Target: ribosome-associated heat shock protein implicated in recycling of the 50S subunit, from Thermotogota (possibly one domain of it): MRLDKFLKTNRIIKRRTVAQEVAKAGLVKKDGRILKPSYEVKPGDILEVSYGRRTLKILVTDDMKYQILEERFRGDEDEESN
Starting nanobody, the first current lead: QVQLVESGGGLVQAGGSLRLSCAASGSISSNNLMGWYRQAPGKQRELVAAIRTSGEAYYADSVKGRFTISRDNAKNTVYLQMNSLKPGDTAVYYCNLYDLYTPSTDNYWGQGTQVTVSS

The two are predicted to dock like this:
Amino acid sequence: MRLDKFLKTNRIIKRRTVAQEVAKAGLVKKDGRILKPSYEVKPGDILEVSYGRRTLKILVTDDMKYQILEERFRGDEDEESN
Amino acid sequence: QVQLVESGGGLVQAGGSLRLSCAASGSISSNNLMGWYRQAPGKQRELVAAIRTSGEAYYADSVKGRFTISRDNAKNTVYLQMNSLKPGDTAVYYCNLYDLYTPSTDNYWGQGTQVTVSS
């Protein structure tokens, strides 16, 4: 399954064209490498998806769904206001 | 830096059992995912099982009910008990550790251990 379709089908990103642009912008990574929208997602992939204020780390499961491993929101980590 | 050392692979008859171990050493975060992937000749590497520090585990459908993943957090060691082995389970099995705290490339792999299941 293409990465952009995977993100849309799992409702991680509502629109497929937006999923394509997010991937092209370098906001979807595996092992620190930026993935193209055409990347063939496989069960066992660990993906980091940054979209809007949210960053997700997910495990791709056999049914081409996912499990959330970690979720962060922009501002949660920024404790250094000084 | 994390190093992973697998052990427990070998040759076994179909229907037999093996237990794999993987010991992690180095700077390991308290929030990580450890697991096992396998790769047979001419095939892509596939997930077998993974387990969080919490003990929550995931299994590939092909091994559910036959394989059990467990971990000892004090030793940073993950185990894979493989029962009812089939020739289709023949592969190199790789241990993996993924650090969940950072968006970095903190994804570590062992050297692999061969598992061969004869008919």

The structures here are computed models, and each effect on binding is likewise a calculation, not a laboratory measurement.

Q: Two changes in the binder's CDR3 loop make the first mutant: L100E and P103T. Leu100 packs on the target's Leu69, and its backbone hydrogen-bonds to the target's Lys57. Pro103 only grazes the target's Glu48 and Lys57. How does the pair fare?

A: Predicted affinity falls sharply, and the current lead stays as it is. The model can't place this mutant reliably, so its new contacts are unknown. A likely reason is that a charged Glu is a poor substitute for Leu against greasy Leu69.

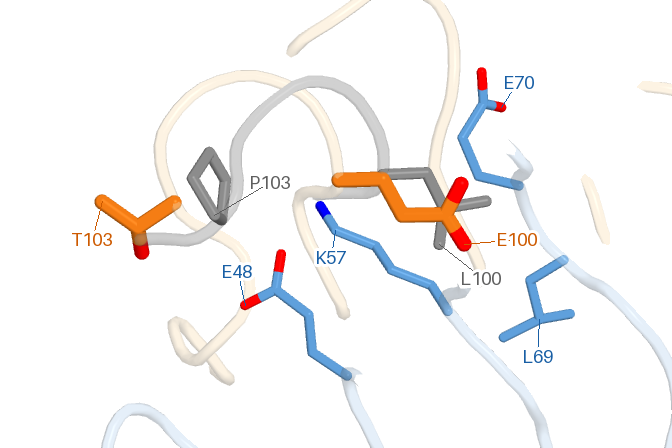
L100E and P103T laid onto the earlier design's pose, with the old side chains gray, the new ones orange and the target's Glu48, Lys57, Leu69 and Glu70 blue. Here and below, any dashes link polar atoms that lie close in one sampled model; the text goes by what most predictions agree on, which may be fewer bonds.

Q: The next mutant joins Y58S in CDR2 to N107Y in CDR3. The binder's Tyr58 packs on the target's Leu59 and Thr61 and hydrogen-bonds to Asp62, both its side chain and its backbone. Asn107 hydrogen-bonds to the target's Asp31 and packs on it. What happens when both are replaced?

A: The mutant ranks lower, so neither change is kept. No dependable pose comes out of the model. Ser has no aromatic ring to cover Leu59, which may explain part of the loss, though the effect of N107Y can't be separated.

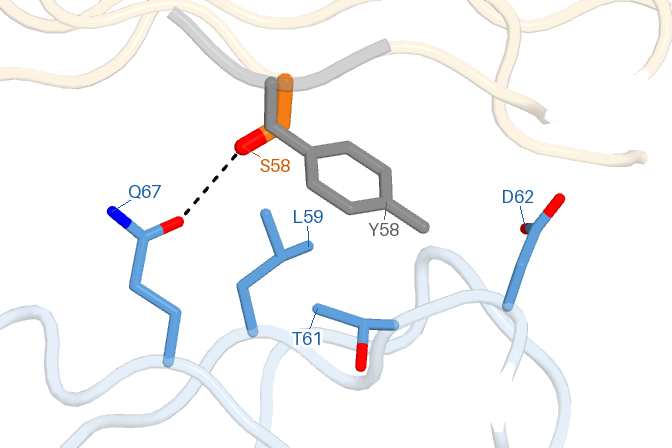
Y58S, with the target's Leu59, Thr61, Asp62 and Gln67.

Q: What if the CDR3 side chains are simply trimmed, with L100A and P103A? Leu100 still packs on the target's Leu69 and Pro103 still lies lightly against Glu48 and Lys57.

A: This is expected to hurt badly, and the current lead stands. The pose is again too uncertain to read contacts from. Ala is nonpolar like Leu but much smaller, so it probably leaves Leu69 poorly covered.

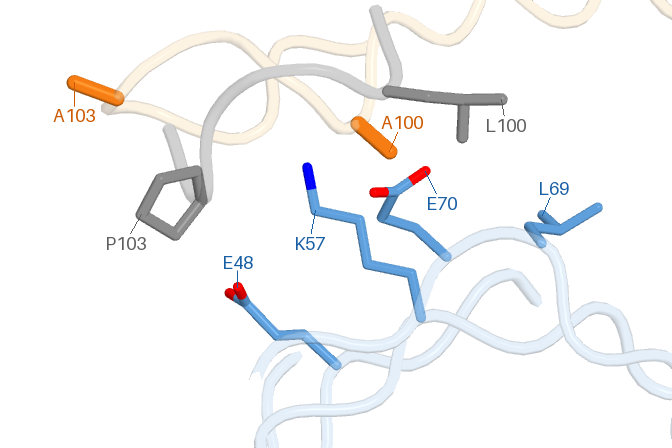
L100A and P103A laid onto the earlier design's pose, with the target's Glu48, Lys57, Leu69 and Glu70.

Q: Y98M and L100Y alter two CDR3 side chains that face greasy parts of the target. Tyr98 packs on Ile46, and Leu100 on Leu69. Can Met and Tyr take over these places?

A: Not according to the predictions: the mutant ranks lower and is set aside. Its contacts can't be modelled with confidence. Both newcomers can pack against nonpolar surface, so greasiness alone doesn't account for the drop; a mismatch of size or shape is possible.

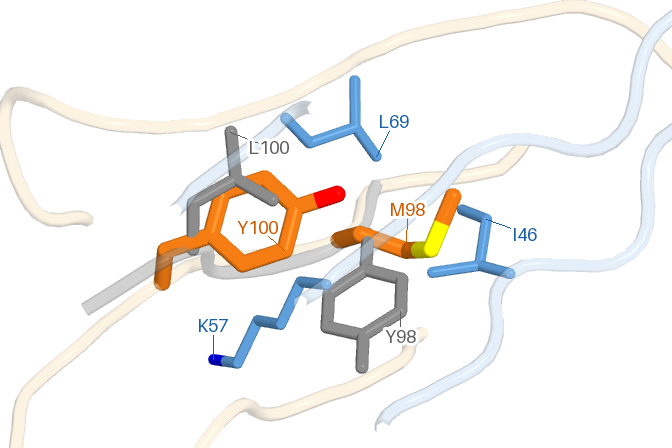
Y98M and L100Y laid onto the earlier design's pose, with the target's Ile46, Lys57 and Leu69.

Q: L100Y returns, now beside T102E. Leu100 has the same packing on the target's Leu69, and both binder residues hydrogen-bond to Lys57 through their backbones. Does an acid near that lysine help?

A: Predicted affinity drops steeply, and the current lead is unchanged. With no trustworthy pose, the fate of those backbone bonds is unknown. Bulky Tyr may fit less well than Leu at position 100, but the pair doesn't show what T102E does by itself.

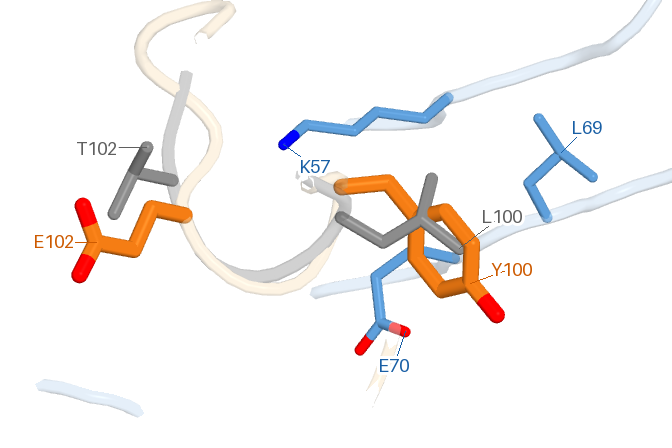
L100Y and T102E laid onto the earlier design's pose, with the target's Lys57, Leu69 and Glu70.

Q: R52K in CDR2 comes with T105S in CDR3. The side chain of Arg52 hydrogen-bonds to the backbone of the target's Ile68 and packs on Leu69. Thr105 packs on Gly32, in a target loop. What do these two mild changes do?

A: The mutant ranks higher and becomes the current lead, carrying both changes forward. Lys52 still packs on Leu69, but its hydrogen bond moves to that residue's backbone, while Ser105 touches Asp31 and Gly32 only lightly. These contacts don't clearly explain the gain.

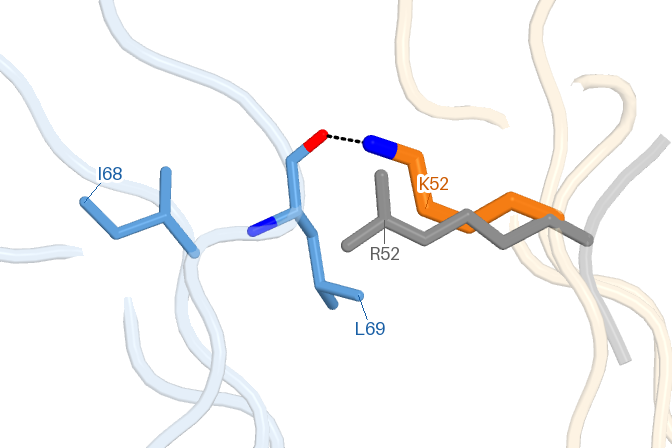
R52K, with the target's Ile68 and Leu69.

Q: Y101D and S104N change two CDR3 residues that do little in the current lead, each just brushing the target's Lys57. Is there something better for them to do?

A: There seems to be: predicted affinity rises strongly, and both changes are kept. Asp101 forms a salt bridge with the target's Arg72 and a backbone hydrogen bond to it. Asn104 hydrogen-bonds to Lys29, packs on it, and bonds to Glu48 through its backbone. Leu100 now also packs on Glu70, and Ser105 hydrogen-bonds to Lys57. New polar and charged partnerships probably drive the gain, though the two changes aren't tested apart.

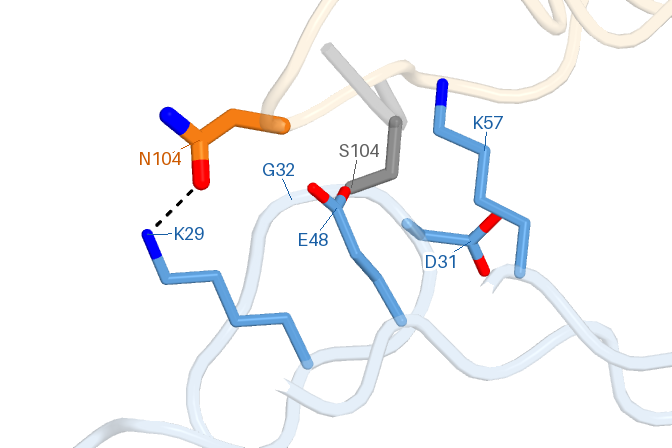
S104N, with the target's Lys29, Asp31, Gly32, Glu48 and Lys57.

Q: T53S in CDR2 is paired with D99N in CDR3. Thr53 has no lasting contact with the target, whereas Asp99 hydrogen-bonds to Lys57 through its backbone. Does this mutant hold its ground?

A: It ranks lower, and the current lead remains. Ser53 still makes no lasting contact, and Asn99 merely skims Lys57. The binder's Tyr98, Leu100 and Asn104 lose packing on Lys57, Glu70 and Lys29 respectively, while Asp101 sits near like-charged Glu70. Loss of Asp99's negative charge beside Lys57 may contribute.

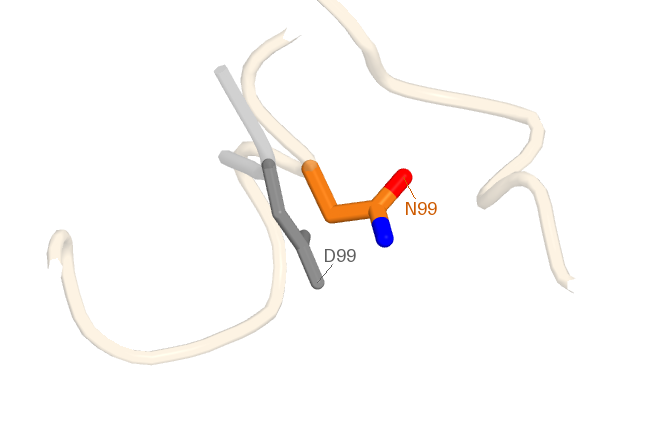
D99N, where no target residue is close enough to be drawn.

Q: D99N is tried again, this time with D106Y. Asp99 offers its backbone bond to the target's Lys57; Asp106 packs on Asp31 but brings a like charge close to it. Where does the balance fall?

A: Predicted affinity barely moves, so the current lead is kept. Tyr106 packs on Asp31 and Gly32, and the binder's Asn107 gains a backbone hydrogen bond to Asp31. Against that, Asn99 only skims Lys57, Tyr98 and Ser105 lose contacts with that lysine, and Asp61 stops packing on the target's Asp62. Gains and losses may cancel.

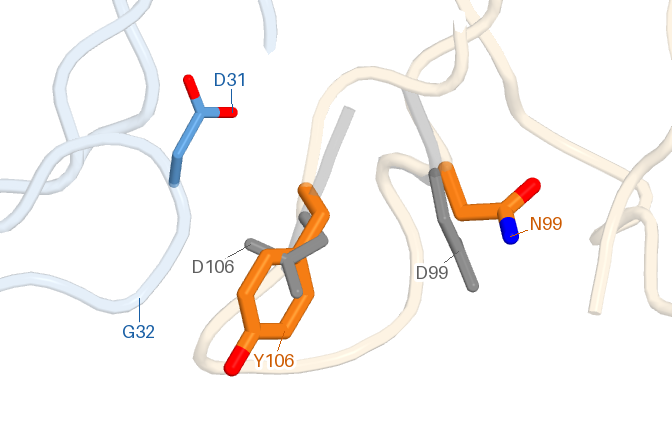
D99N and D106Y, with the target's Asp31 and Gly32.

Q: Y98S and T102V both affect how CDR3 meets the target's Lys57. Tyr98 packs on Ile46 and Lys57, and Thr102 hydrogen-bonds to Lys57 through its backbone. What follows from swapping them?

A: The mutant ranks far lower and isn't adopted. Ser98 leaves only slight contact with Ile46 and Lys57, Val102 loses the backbone bond, and Leu100 no longer packs on Glu70. Ser is probably too small to replace the broad ring of Tyr.

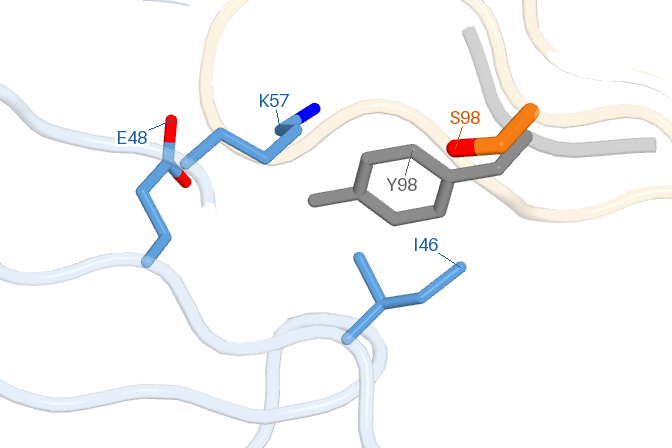
Y98S, with the target's Ile46, Glu48 and Lys57.

Q: Y98R puts a positive charge where Tyr98 packs on the target's Ile46 and Lys57. Alongside it, N107A replaces an Asn that hydrogen-bonds to Asp31. Could a new charge pair make up for what is lost?

A: A charge pair does form, yet the mutant is expected to bind much more weakly, and the current lead holds. Arg98 makes a salt bridge with Asp31 and still packs on Ile46, but not on Lys57. Ala107 barely meets Asp31, Leu100 loses Glu70 and Ser105 loses its bond to Lys57. Placing Arg near positively charged Lys57 may be part of the cost.

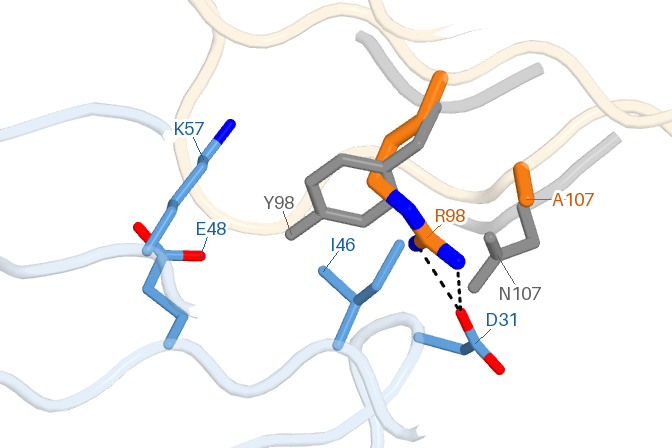
Y98R and N107A, with the target's Asp31, Ile46, Glu48 and Lys57.

Q: L33F enlarges a CDR1 side chain that packs on the target's Leu69, while N107K replaces the CDR3 Asn that hydrogen-bonds to Asp31. Do a bigger greasy group and a positive charge improve matters?

A: Predicted affinity falls by a wide margin, and neither change is carried forward. The model gives no reliable pose. Phe may be too bulky for Leu33's place, but that is a guess: Lys near Asp31 looks favorable on charge alone, and no contacts are available to explain the result.

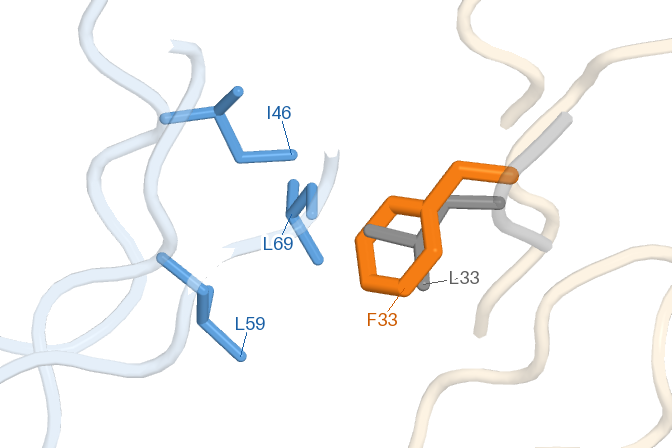
L33F, with the target's Ile46, Leu59 and Leu69.

Q: D101L and S105A remove polar groups from CDR3. Asp101 has its salt bridge and backbone hydrogen bond to the target's Arg72. Ser105 hydrogen-bonds to Lys57 and, backbone to backbone, to Gly32. How much do these matter?

A: Enough, it appears, for the mutant to rank lower; the current lead stays. Leu101 only brushes Lys57 and Arg72, and Ala105 keeps no more than light contacts. Leu can't pair with Arg72's charge, and Ala lacks the hydroxyl of Ser, so lost polar bonds are the likely cause.

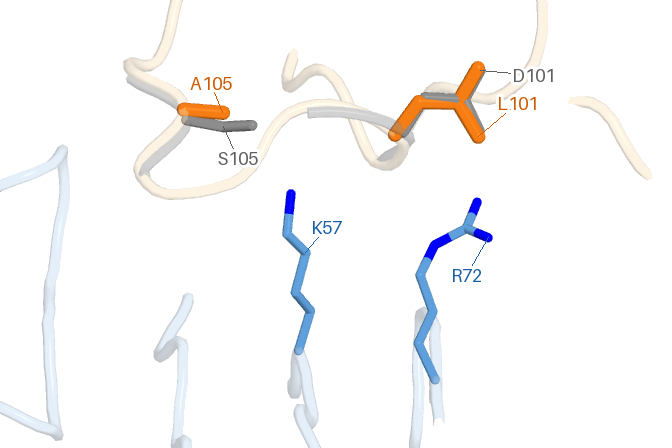
D101L and S105A, with the target's Lys57 and Arg72.

Q: Y98I keeps position 98 greasy but gives up the aromatic ring that packs on the target's Ile46 and Lys57. P103K adds a positive charge where Pro103 lightly touches Glu48 and Lys57. Is this a fair exchange?

A: The predictions say it is a costly one: the mutant ranks far below the current lead, which is retained. Ile98 packs on Ile46 but not Lys57, and Lys103 just reaches Glu48. Asp99 loses its backbone bond to Lys57, and Leu100 and Asn104 lose packing on Glu70 and Lys29. The missing aromatic ring probably matters.

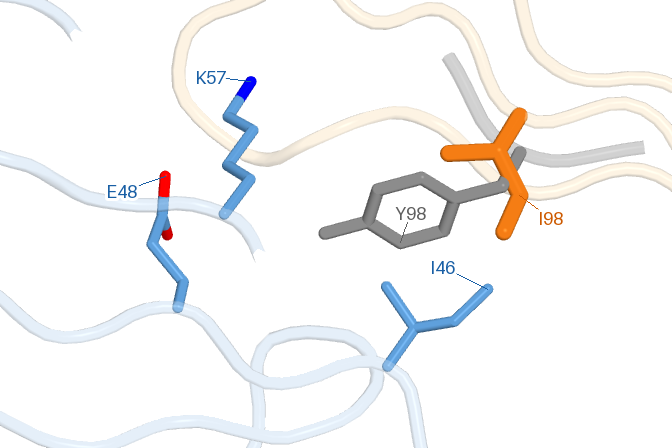
Y98I, with the target's Ile46, Glu48 and Lys57.

Q: Y58F removes only a hydroxyl from CDR2, where Tyr58 now packs on the target's Leu59, Gln67 and Leu69. D106N removes the charge that sits close to Asp31, which Asp106 also packs on. Do such small changes register?

A: They do, with the mutant ranking lower and the current lead unchanged. Phe58 keeps all three packing contacts, but Asn106 touches Asp31 only lightly. That weaker packing may outweigh the relief of like charges, although a cost from the missing hydroxyl can't be ruled out.

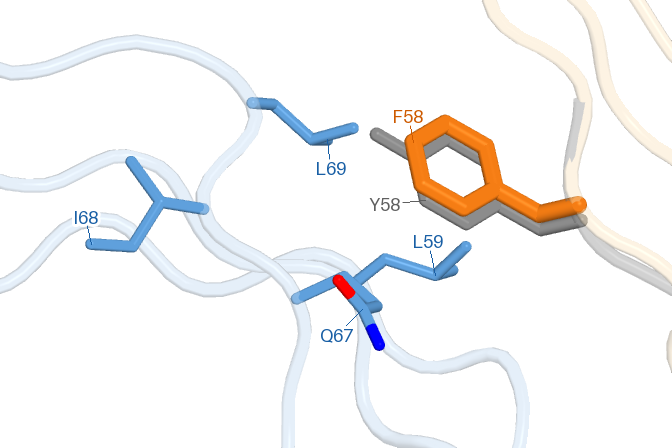
Y58F, with the target's Leu59, Gln67, Ile68 and Leu69.

Q: L100T and S105K change two CDR3 residues with several partners. Leu100 packs on the target's Lys57, Leu69 and Glu70. Ser105 hydrogen-bonds to Lys57 and shares a backbone-to-backbone bond with Gly32. Can Thr and Lys do the same work?

A: It seems not; predicted affinity collapses, and the current lead survives intact. No confident contacts can be given for the mutant. Thr is smaller and more polar than Leu, and Lys105 would bring a positive charge near Lys57, so either change could plausibly hurt.

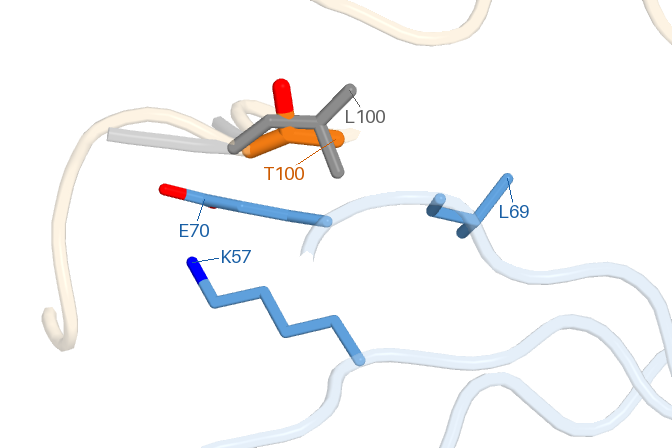
L100T, with the target's Lys57, Leu69 and Glu70.

Q: T102E and D106Y have each appeared before, with other partners; here they meet. Thr102 hydrogen-bonds to the target's Lys57 through its backbone. Asp106 packs on Asp31 despite the like charge. What does the combination do?

A: The mutant ranks higher and takes over as the current lead with both changes. Glu102 keeps the backbone bond to Lys57, Tyr106 packs on Asp31 and Gly32, and Asn107 adds a backbone hydrogen bond to Asp31. Replacing a repelled acid with a broad aromatic ring is a likely source of the gain, but T102E may share in it.

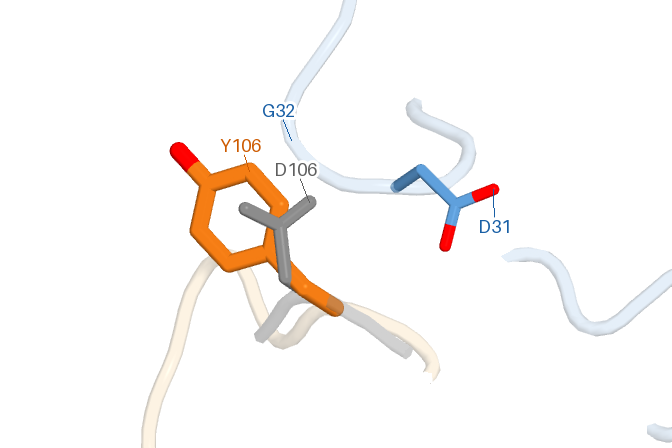
D106Y, with the target's Asp31 and Gly32.

Q: Which design comes out best overall?

A: This latest lead does, with R52K, T105S, Y101D, S104N, T102E and D106Y together. It ranks far above the starting nanobody in predicted affinity.

Final design: QVQLVESGGGLVQAGGSLRLSCAASGSISSNNLMGWYRQAPGKQRELVAAIKTSGEAYYADSVKGRFTISRDNAKNTVYLQMNSLKPGDTAVYYCNLYDLDEPNSYNYWGQGTQVTVSS

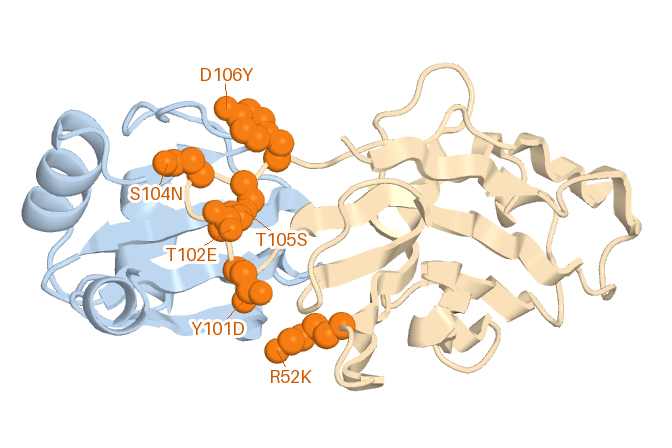
The whole final complex, with the target pale blue, the binder pale orange and the side chains that differ from the start as orange spheres.

Q: What does this target want from a binder?

A: The predictions favor a CDR3 that combines greasy packing with well-placed polar groups. Position 100 favors Leu against the target's Leu69: Glu, Ala, Tyr and Thr all appear in mutants that rank lower. Position 98 favors Tyr over Ile46 and Lys57, since Ser, Arg, Ile and Met fare no better there, even when Arg gains a salt bridge. These changes always came in pairs, so their separate costs remain uncertain.

Around this core, an acid at 101 suits Arg72, Asn at 104 suits Lys29, and a small hydroxyl residue, Ser, at 105 suits Gly32 and Lys57. Asn at 107 suits Asp31, and an aromatic Tyr at 106 appears to suit Asp31 and Gly32 better than Asp or Asn. Position 102 tolerates Glu in the final design, where its backbone still bonds to Lys57. In the other loops, Leu33, Lys52 and Tyr58 cover the strand residues around Leu69.

The predictions advise against shrinking or charging the side chain at 100, giving up the ring at 98, or stripping the polar groups at 101 and 105 together. The role of Pro103 is unsettled, because it was only ever changed alongside 98 or 100.